# Editing a minibinder against KdsD

The target is the bacterial arabinose 5-phosphate isomerase KdsD.

Target sequence: MLIRSVKNVIAGRAVPAVAPWASIREAAEILEQFDIGALVVIDGSRLVGLLSERDVLRKVVGQGRAPDGAKVAETMTPDPVTVHEDDPLAEAIARMEAGHFRHLPVVDAAGTCTGLLSVRDIPAEYRVMYERFRELRGPSA

Starting minibinder: MKLIIEYYAKDAESVNVEVSIRLSSGSPAELFQLAPIRDGRVTAEIEVPDGSRIEEVRLTIRYKDGSEETVTVRPRVVSR

Computed backbone of the complex, before any changes:
């Protein structure tokens, strides 16, 4: 088993992004058109948030709000938990498990977003390790 | 549809590819990718939805000496 970094898993992938002032309708269209569950929210060059399908469902649709009138900045998770691109993949997986995150933005040393890690990106050999990790720790505190 | 970006950047340390598109609905979308580099050869393949209009492809190139350059390129478009 090779020891893999986060960078190795996400390399060569394009990451769709959205501005914080965009409408939820525009963001939802991007999510649908790219068949992805989350978008990074970028203001200029800065990562300012993470917007998931769950956010849209719970904070907009489930509250009866019109997607055209709701803004990404109002709906996103601001200042999301991230991982460094050079971190071991095992560390990223542990962080996703501990926080119950399905997505984790990836940054470099300057804090610039370089990618987005999804649970769907976890290689099969790491899934076995992840399941054993959960079994040994028990329910998350 | 697939965009193929190829560029030669001698001594490049990293290349960030930023793609600005319009979806068929007219909505704007941005994508970015840290492109692989091999022997100065930058390659990137970026999938975008069919019917998208490509507005700009921009490379931000950081060289080993710390200098930085931004260039606009034209991708090759391949339909599936």
């Amino acid at each position: 088993m090779l020891i893999r970094s986060v960078k190795n898993v996400i390399a060569g992938r394009a990451v769709p992004a959205v501005a914080p002032w965009a409408s939820i309708r525009e963001a939802a269209e991007i999510l649908e058109q790219f068949d992805i569950g989350a978008l990074v929210v970028i203001d200029g060059s800065r990562l300012v948030g993470l917007l998931s399908e769950r956010d849209v469902l719970r904070k907009v649709v489930g509250q009866g709000r019109a997607p055209d009138g709701a803004k990404v900045a109002e709906t996103m998770t601001p200042d999301p938990v991230t991982v460094h691109e050079d971190d071991p993949l095992a560390e990223a997986i542990a962080r996703m498990e501990a926080g119950h995150f399905r997505h984790l933005p990836v940054v470099d040393a300057a804090g610039t977003c370089t990618g987005l890690l999804s649970v769907r990106d976890i290689p099969a050999e790491y899934r076995v390790m992840y399941e054993r990790f959960r079994e040994l720790r028990g329910p998350s505190a | 549809m697939k965009l193929i970006i190829e560029y030669y950047a001698k001594d490049a340390e990293s290349v960030n590819v930023e793609v600005s598109i319009r979806l068929s609905s007219g909505s704007p979308a941005e994508l970015f990718q840290l492109a692989p580099i091999r022997d100065g050869r930058v390659t990137a393949e970026i999938e975008v939805p069919d019917g998208s209009r490509i507005e700009e492809v921009r490379l931000t190139i950081r060289y080993k000496d710390g200098s930085e350059e931004t260039v606009t390129v034209r991708p090759r478009v391949v339909s599936r």

Every structure and binding effect here is computed, and none has been measured.

## Step 1

The binder edits are Ser27 to Asn, Phe32 to Trp and Pro49 to Leu. Ser27 hydrogen-bonds to target Glu29, and Pro49 rests on target Phe34. Phe32 pairs its backbone with target Val15 and packs against target Val15, Ala17, Val40, Cys113 and Thr114.

If I had to sum up the prediction in a word, it'd be worse, and by a lot. No reliable bound structure emerges. Trp may be too bulky for that patch, though any of the edits could be responsible. The starting design remains the current lead.

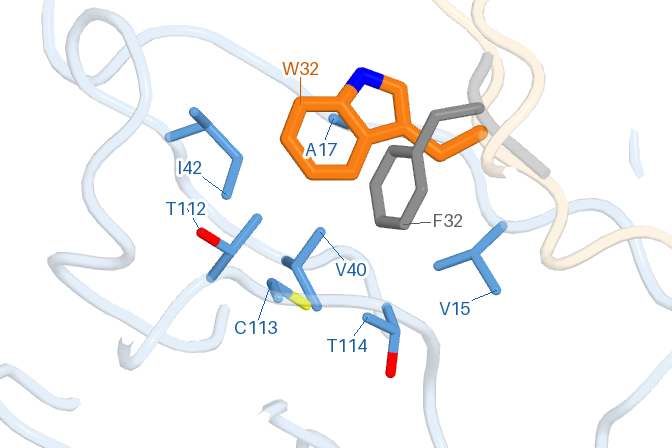
Phe32 to Trp, with the old side chain gray, the new one orange, and target residues including Val15, Ala17 and Val40 blue. Only one of the repeated predictions is pictured each time, with dashes for its possible hydrogen bonds; the discussion ignores those that don't recur across predictions.

## Step 2

Binder Ala29 to Phe changes a small residue touching target Ile30, while Phe32 to Gln changes the ring on the Val15 patch.

Binding-wise, the variant is predicted to be badly impaired, and is dropped. Its placement is uncertain, but polar Gln plausibly suits that greasy patch poorly, and Phe may crowd the space Ala occupied.

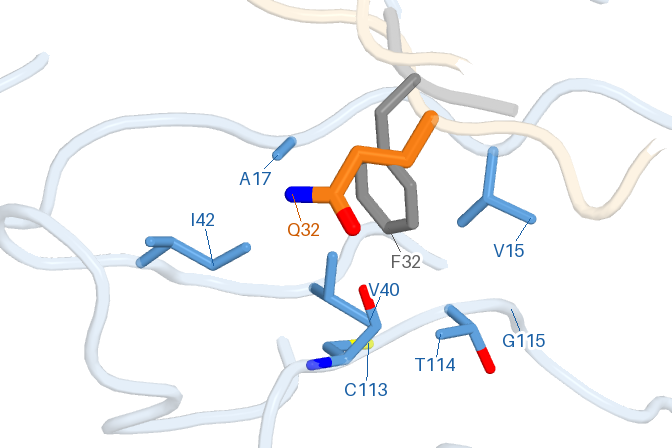
Phe32 to Gln, with target Val15, Ala17, Val40 and Ile42.

## Step 3

The binder gets Glu30 to Asp, Glu45 to Gln, Glu47 to Gln and Pro49 to Ala. Glu30 pairs backbones with target Ala17, and Glu45 has no lasting contact. Glu47 grazes target Phe34, where Pro49 packs.

Scoring these edits suggests poorer binding, so the current lead stands. Positions 30, 45 and 47 behave as before, and binder Arg62 gains a salt bridge to target Glu85. Ala49 touches target Gln33 instead of Phe34, and losing that nonpolar contact may be the cost.

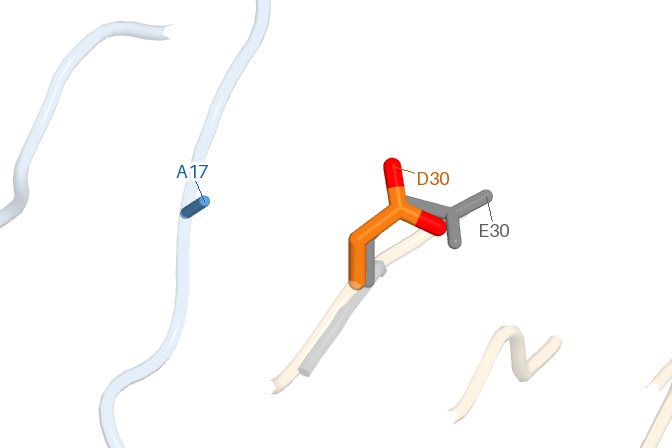
Glu30 to Asp, beside target Ala17.

## Step 4

Next come binder Ser25 to Thr, Ser27 to Glu, Leu31 to Ile and Phe32 to His. Both serines hydrogen-bond to target Glu29, Leu31 lies against target Pro16 and Phe34, and Phe32 covers the Val15 patch.

The set leaves a much weaker predicted binder, which is discarded. The model cannot dock it convincingly. I'd suspect repulsion between the new Glu27 and target Glu29, along with the more polar ring at 32.

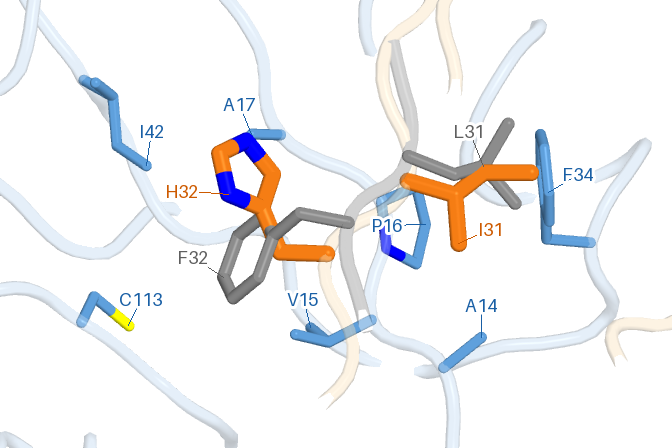
Phe32 to His and Leu31 to Ile, with target Val15, Pro16, Ala17 and Phe34.

## Step 5

This step pairs binder Leu23 to Met with Phe32 to Tyr. Leu23 leans on target Glu29, and Phe32 spans the patch from target Val15 to Thr114.

Predicted binding is on par with the current lead, which stays. Met23 adds a contact with target Gln33. Tyr32 keeps the backbone pairing but packs only on target Ala17 and Ile42. Gains and losses may cancel.

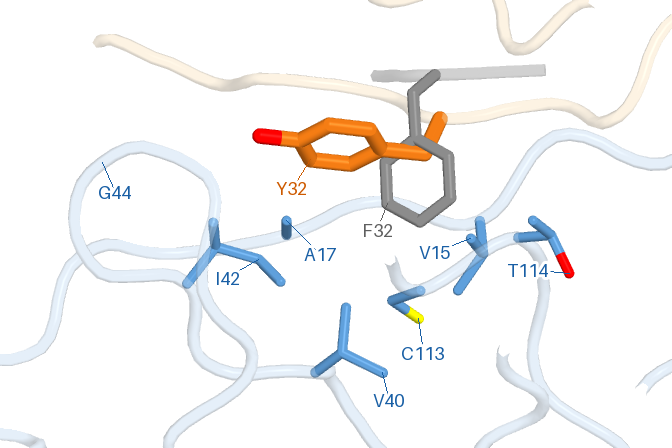
Phe32 to Tyr, with target Val15, Ala17 and Ile42.

## Step 6

The binder edits are Glu30 to Lys, Phe32 to His, Ile46 to Phe and Pro49 to Met. The old residues meet target Ala17, the Val15 patch, Ala14 and Phe34, respectively.

In a word, the prediction is worse, and the edits are dropped. Both backbone pairings survive and Phe46 still touches target Ala14, but His32 packs only on target Val15 and Ile42. Met49 trades target Phe34 for Gln33, and binder Gln33 loses its hydrogen bond to the target Gly12 backbone. Thinner nonpolar packing is a likely contributor.

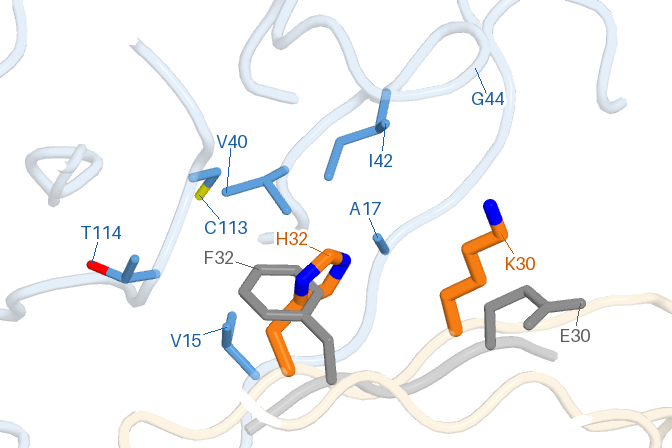
Phe32 to His and Glu30 to Lys, with target Val15, Ala17 and Ile42.

## Step 7

Here the binder takes Ala29 to Gln, Glu30 to Gln and Glu47 to Leu. Ala29 touches target Ile30, Glu30 pairs with target Ala17, and Glu47 brushes target Phe34.

Binding-wise, this variant is modelled as impaired, and is not kept. There is no dependable complex to inspect, though a polar Gln29 beside target Ile30 could be unfavorable.

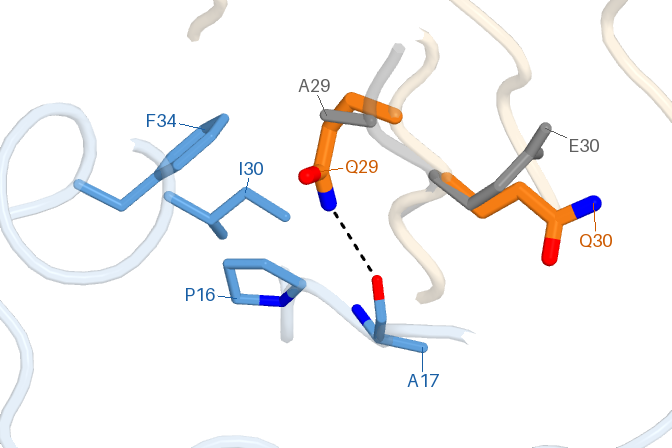
Glu30 to Gln and Ala29 to Gln, with target Pro16, Ala17, Ile30 and Phe34.

## Step 8

Binder Ile21 to Met and Glu47 to Leu both alter residues that only skim target Phe34.

Scoring them suggests essentially unchanged binding, so the current lead holds. Met21 makes no lasting contact, and Leu47 remains marginal. Binder Gln33 switches its hydrogen bond from the target Gly12 backbone to that of Ala14, while binder Ile46 lets go of Ala14. Both edited positions are probably too peripheral to matter much.

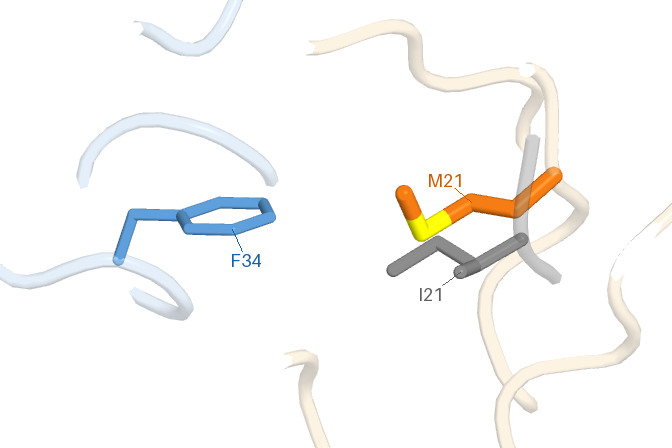
Ile21 to Met, near target Phe34.

## Step 9

The edits are binder Leu23 to Lys, which alters the contact with target Glu29, and Phe32 to Met, on the Val15 patch.

They leave a far weaker predicted binder, with no trustworthy placement, and are dropped. Lys near a glutamate and Met on a nonpolar surface both sound reasonable, so simple chemistry doesn't explain this one.

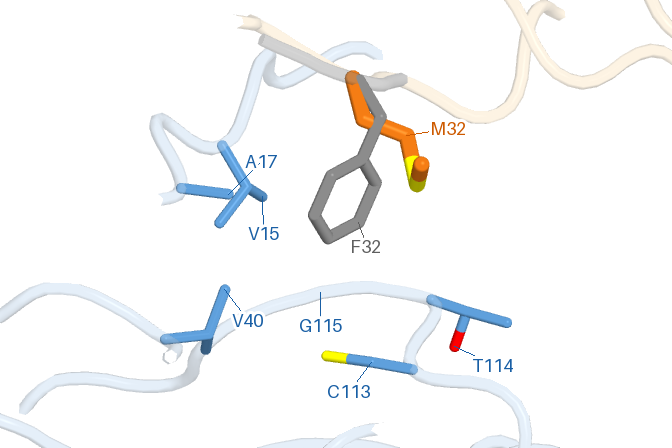
Phe32 to Met, overlaid on the earlier design's pose, with target Val15, Ala17 and Val40.

## Step 10

The binder gets Glu30 to Trp, Gln33 to Arg and Leu34 to Lys. Glu30 offers only backbone pairing with target Ala17. Gln33 hydrogen-bonds to the target Gly12 backbone and lies along Gly12, Arg13 and Ala14. Leu34 touches target Lys7.

Predicted binding is tighter, and this becomes the current lead. Trp30 keeps the pairing and adds packing on target Ala17, Ala19 and Ile42. Arg33 holds the Gly12 bond, and Lys34 forms a salt bridge with target Glu85. The extra buried surface and the charge pair could both help.

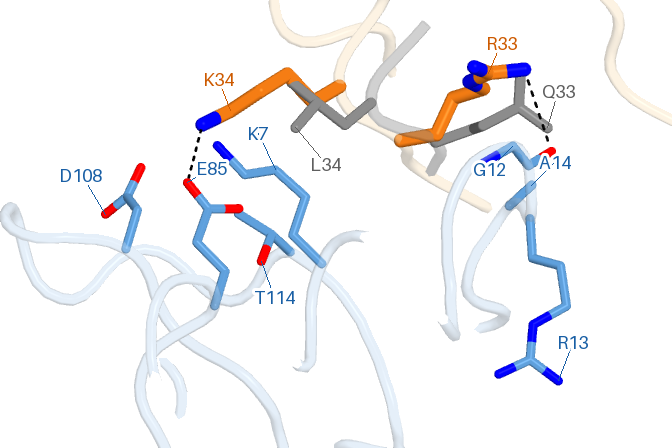
Gln33 to Arg and Leu34 to Lys, with target Lys7, Gly12, Ala14 and Glu85.

## Step 11

Now come binder Ser27 to Leu, Phe32 to Glu, Arg33 to Glu and Pro49 to Glu. The old residues engage target Glu29, the Val15 patch (now including Ile42), Gly12 and Ala14, and Phe34, respectively.

My one-word summary of the prediction is worse, severely so, and nothing carries forward. No credible complex forms in the model. Putting charges against two nonpolar surfaces is probably costly, and Leu27 cannot replace serine's side-chain hydrogen bond.

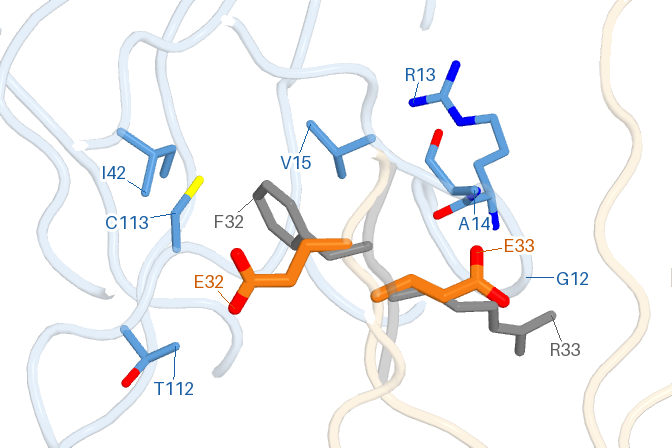
Phe32 to Glu and Arg33 to Glu, overlaid on the earlier design's pose, with target Gly12, Arg13, Val15 and Ile42.

## Step 12

This step makes binder Leu31 to Ile, Phe32 to Gln and Pro49 to Arg. Leu31 touches target Ala14, Pro16 and Phe34, Phe32 covers its patch, and Pro49 sits on target Phe34.

Binding-wise, the variant is predicted to be heavily impaired, so the current lead stays. Ile31 keeps only target Phe34, and Gln32 keeps only its backbone pairing. Arg49 moves to target Gln33 and forms a salt bridge with target Glu32. Binder Arg33 and Ile46 also lose packing. One new charge pair apparently cannot repay so much lost contact.

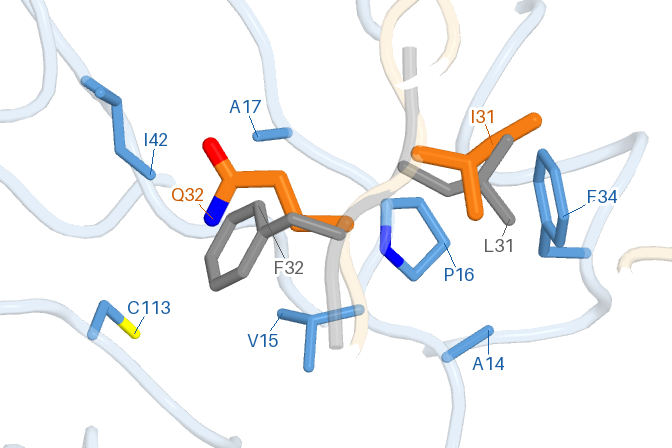
Phe32 to Gln and Leu31 to Ile, with target Ala14, Val15, Pro16 and Phe34.

## Step 13

Binder Phe32 to Tyr revisits the Val15 patch, and Lys34 to Thr replaces the salt-bridge partner of target Glu85.

Scoring the pair suggests poorer binding, and it is set aside. Tyr32 again packs only on target Ala17 and Ile42, while Thr34 touches target Thr114 without reaching Glu85. Since Tyr was tolerated in step 5, I lean toward the lost salt bridge as the cause, though the backgrounds differ.

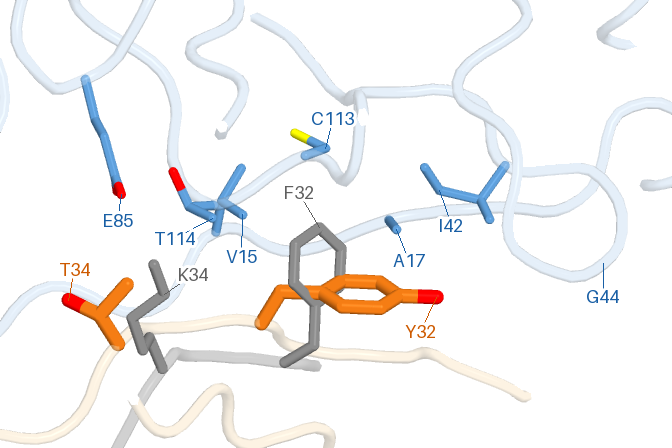
Phe32 to Tyr and Lys34 to Thr, with target Ala17, Ile42, Glu85 and Thr114.

## Step 14

The same binder positions now take Phe32 to Leu and Lys34 to Gln, again altering the Val15 patch contact and the bridge to target Glu85.

These edits leave a stronger predicted binder, which becomes the current lead. Leu32 keeps the backbone pairing and packs on target Val15, Ala17 and Ile42. Gln34 hydrogen-bonds to target Lys7 and Glu85 and touches Thr114. Binder Ser27 gains contact with target Glu26, although binder Arg33 loses its Gly12 bond and Ile46 leaves target Ala14. Leu may fit well despite covering less, and Gln's amide can serve both charged neighbors.

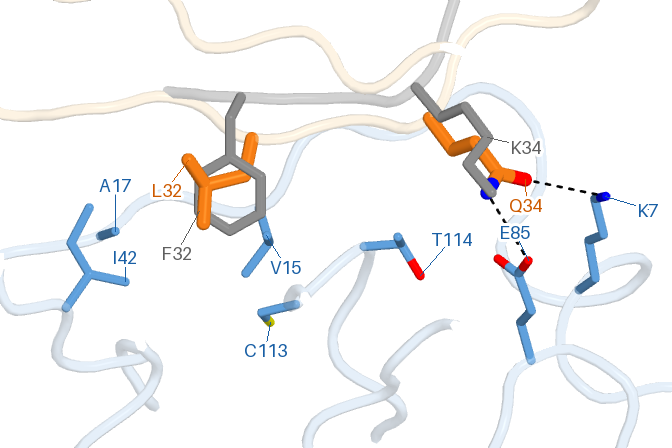
Phe32 to Leu and Lys34 to Gln, with target Lys7, Val15, Ile42 and Glu85.

## Step 15

The binder edits are Ser25 to Gly, Trp30 to Gln, Leu32 to Tyr and Pro49 to Arg. Ser25 bonds to target Glu29, and Trp30 covers target Ala17, Val18 and Ala19. Leu32 sits on the Val15 patch, and Pro49 on target Phe34.

Predicted binding is far looser than the current lead's, so these go no further. Gln30 retains only backbone pairing, Tyr32 loses packing on target Val15, and Arg49 leaves target Phe34 for Gln33. New hydrogen bonds to target Glu29 and Gln33 appear, but the lost nonpolar packing seems to outweigh them.

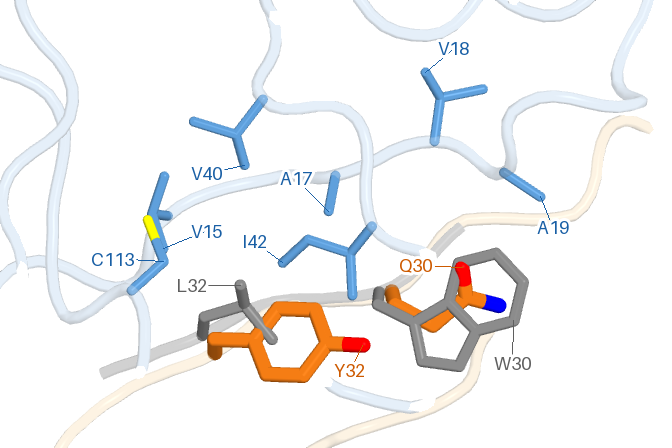
Leu32 to Tyr and Trp30 to Gln, with target Val15, Ala17, Val18 and Ala19.

## Step 16

The binder takes Asn16 to Phe, Ala29 to Val, Gln34 to Lys and Ser79 to His. Asn16 hydrogen-bonds to target Asp108, and Ala29 touches target Ile30. Gln34 links target Lys7 and Glu85, while Ser79 has no lasting contact.

In a word, the prediction is better, making this the current lead. Phe16 packs on target Thr112, Cys113 and Thr114, and Val29 reaches target Pro16 as well as Ile30. Lys34 restores the Glu85 salt bridge, and His79 stays off the interface. Added nonpolar contact is a plausible reason, but no edit is isolated.

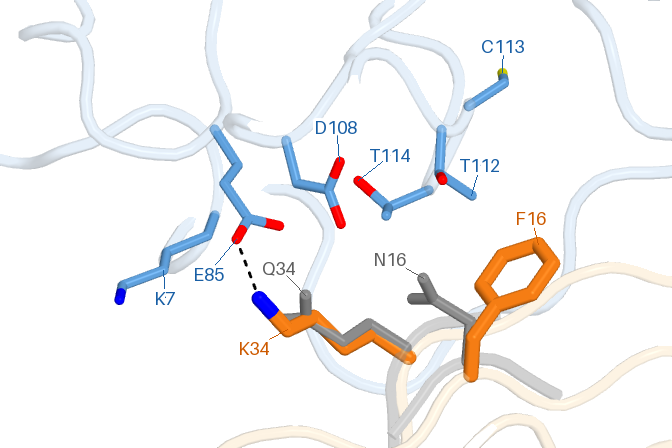
Gln34 to Lys and Asn16 to Phe, with target Glu85, Asp108, Thr112 and Thr114.

## Step 17

Next are binder Ile21 to Val, Ser27 to Leu, Val29 to Leu and Pro49 to Thr. Ile21 grazes target Phe34, where Pro49 packs. Ser27 touches target Glu26 and bonds to Glu29, and Val29 meets target Pro16 and Ile30.

Binding-wise, the variant is modelled as greatly impaired, and is dropped. Binder positions 23, 25 and 27 all lose target Glu29. Leu29 swaps target Pro16 for Phe34, which Val21 no longer reaches and Thr49 only brushes. Binder Pro28 and Trp30 gain some packing, but losing the hold on Glu29 likely matters more.

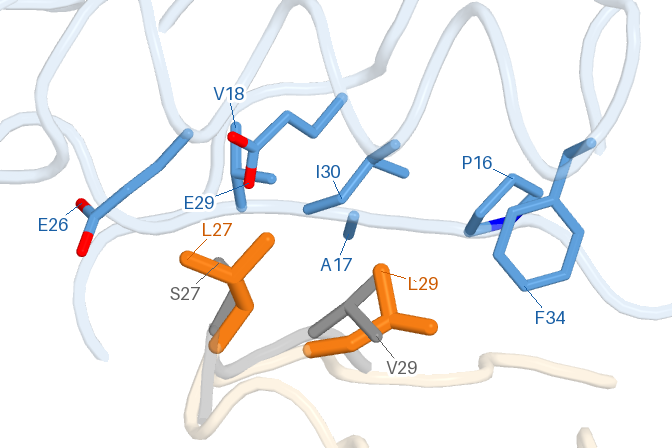
Val29 to Leu and Ser27 to Leu, with target Pro16, Glu26, Glu29 and Ile30.

## Step 18

The edits are binder Phe16 to Tyr, Val29 to Gln and Trp30 to Gln. The old side chains cover target Thr112 to Thr114, Pro16 and Ile30, and Ala17 to Ala19, respectively.

Scoring them suggests much poorer binding, so the current lead stands. Tyr16 bonds to target Asp108 but gives up Cys113 and Thr114. Gln29 bonds to the target Ala17 backbone but leaves Pro16, and Gln30 keeps only backbone pairing. Again, hydrogen bonds look like a poor trade for nonpolar packing.

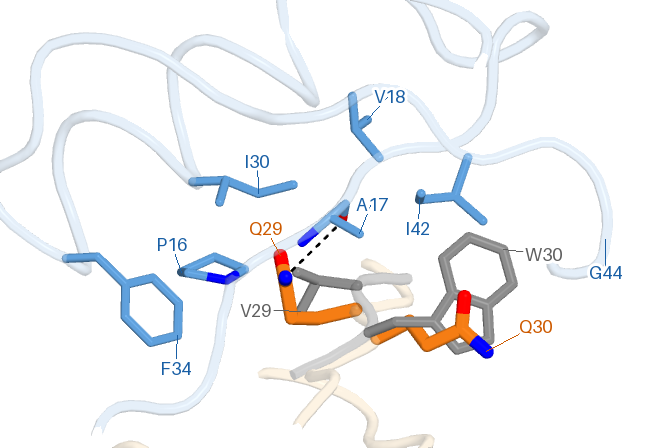
Trp30 to Gln and Val29 to Gln, with target Pro16, Ala17, Val18 and Ile30.

## Step 19

The binder gets Arg33 to Met, Lys34 to Phe and Pro49 to Leu. Arg33 lies along target Gly12 to Ala14, Lys34 bridges to target Glu85, and Pro49 rests on target Phe34.

This leaves a weaker predicted binder, which is not kept. Met33 and Leu49 preserve the old contacts. The binder's new Phe34 packs widely, including on target Lys7, Ile10 and Ala11, and pairs backbones with target Gly12. Binder Arg62 takes over the Glu85 bridge, while Phe16 and Leu32 lose some packing. The contacts don't clearly explain the decline.

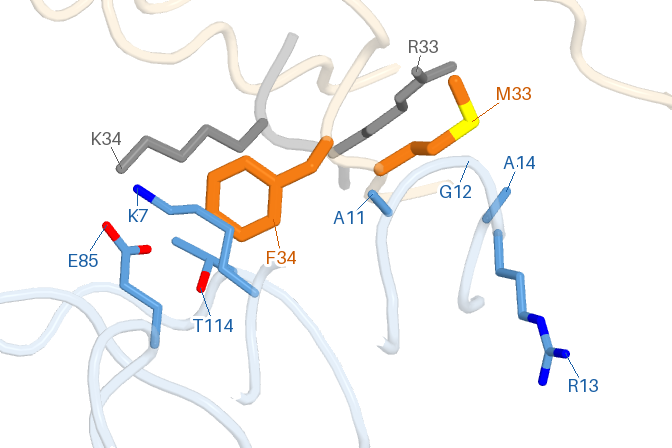
Lys34 to Phe and Arg33 to Met, with target Lys7, Gly12, Arg13 and Glu85.

## What this target wants

The best design comes from step 16 and builds on steps 10 and 14. It is predicted to bind far better than the start, with a confidently modelled interface.

Final minibinder: MKLIIEYYAKDAESVFVEVSIRLSSGSPVWLLRKAPIRDGRVTAEIEVPDGSRIEEVRLTIRYKDGSEETVTVRPRVVHR

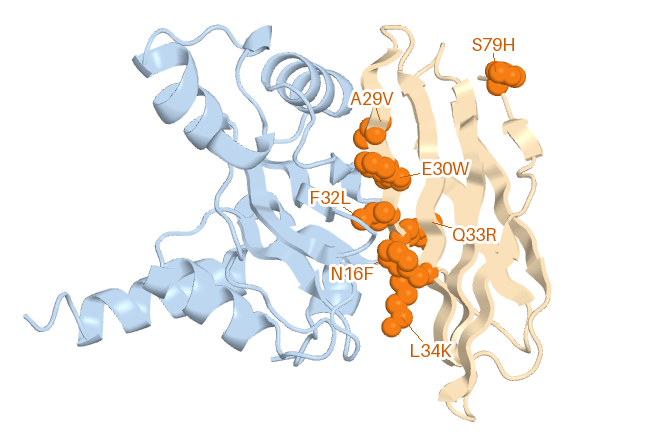
The final complex, with the target pale blue, the binder pale orange, and side chains that differ from the start as orange spheres.

Every step combines edits, so preferences at single positions are inferences. The predictions favor a binder strand whose positions 30 and 32 pair backbones with target Ala17 and Val15, surrounded by well-fitted nonpolar side chains. On the binder, that means compact Val29, broad Trp30, Leu31 against target Pro16 and Phe34, and Leu or Phe at 32. Binder Phe16 covers target Thr112 to Thr114, and Pro49 rests on target Phe34.

At the edges, the predictions favor binder Ser25 and Ser27 bonding to target Glu29, Arg33 along the target Gly12 loop, and Lys or Gln at 34 reaching target Glu85. Binder Arg62 also pairs with target Asp108 in the final model.

They disfavor variants with His, Gln or Glu at binder position 32, anything larger than Val at 29, or replacements for Ser27 or Pro49. Above all, they argue against giving up nonpolar packing along the paired strand for extra hydrogen bonds.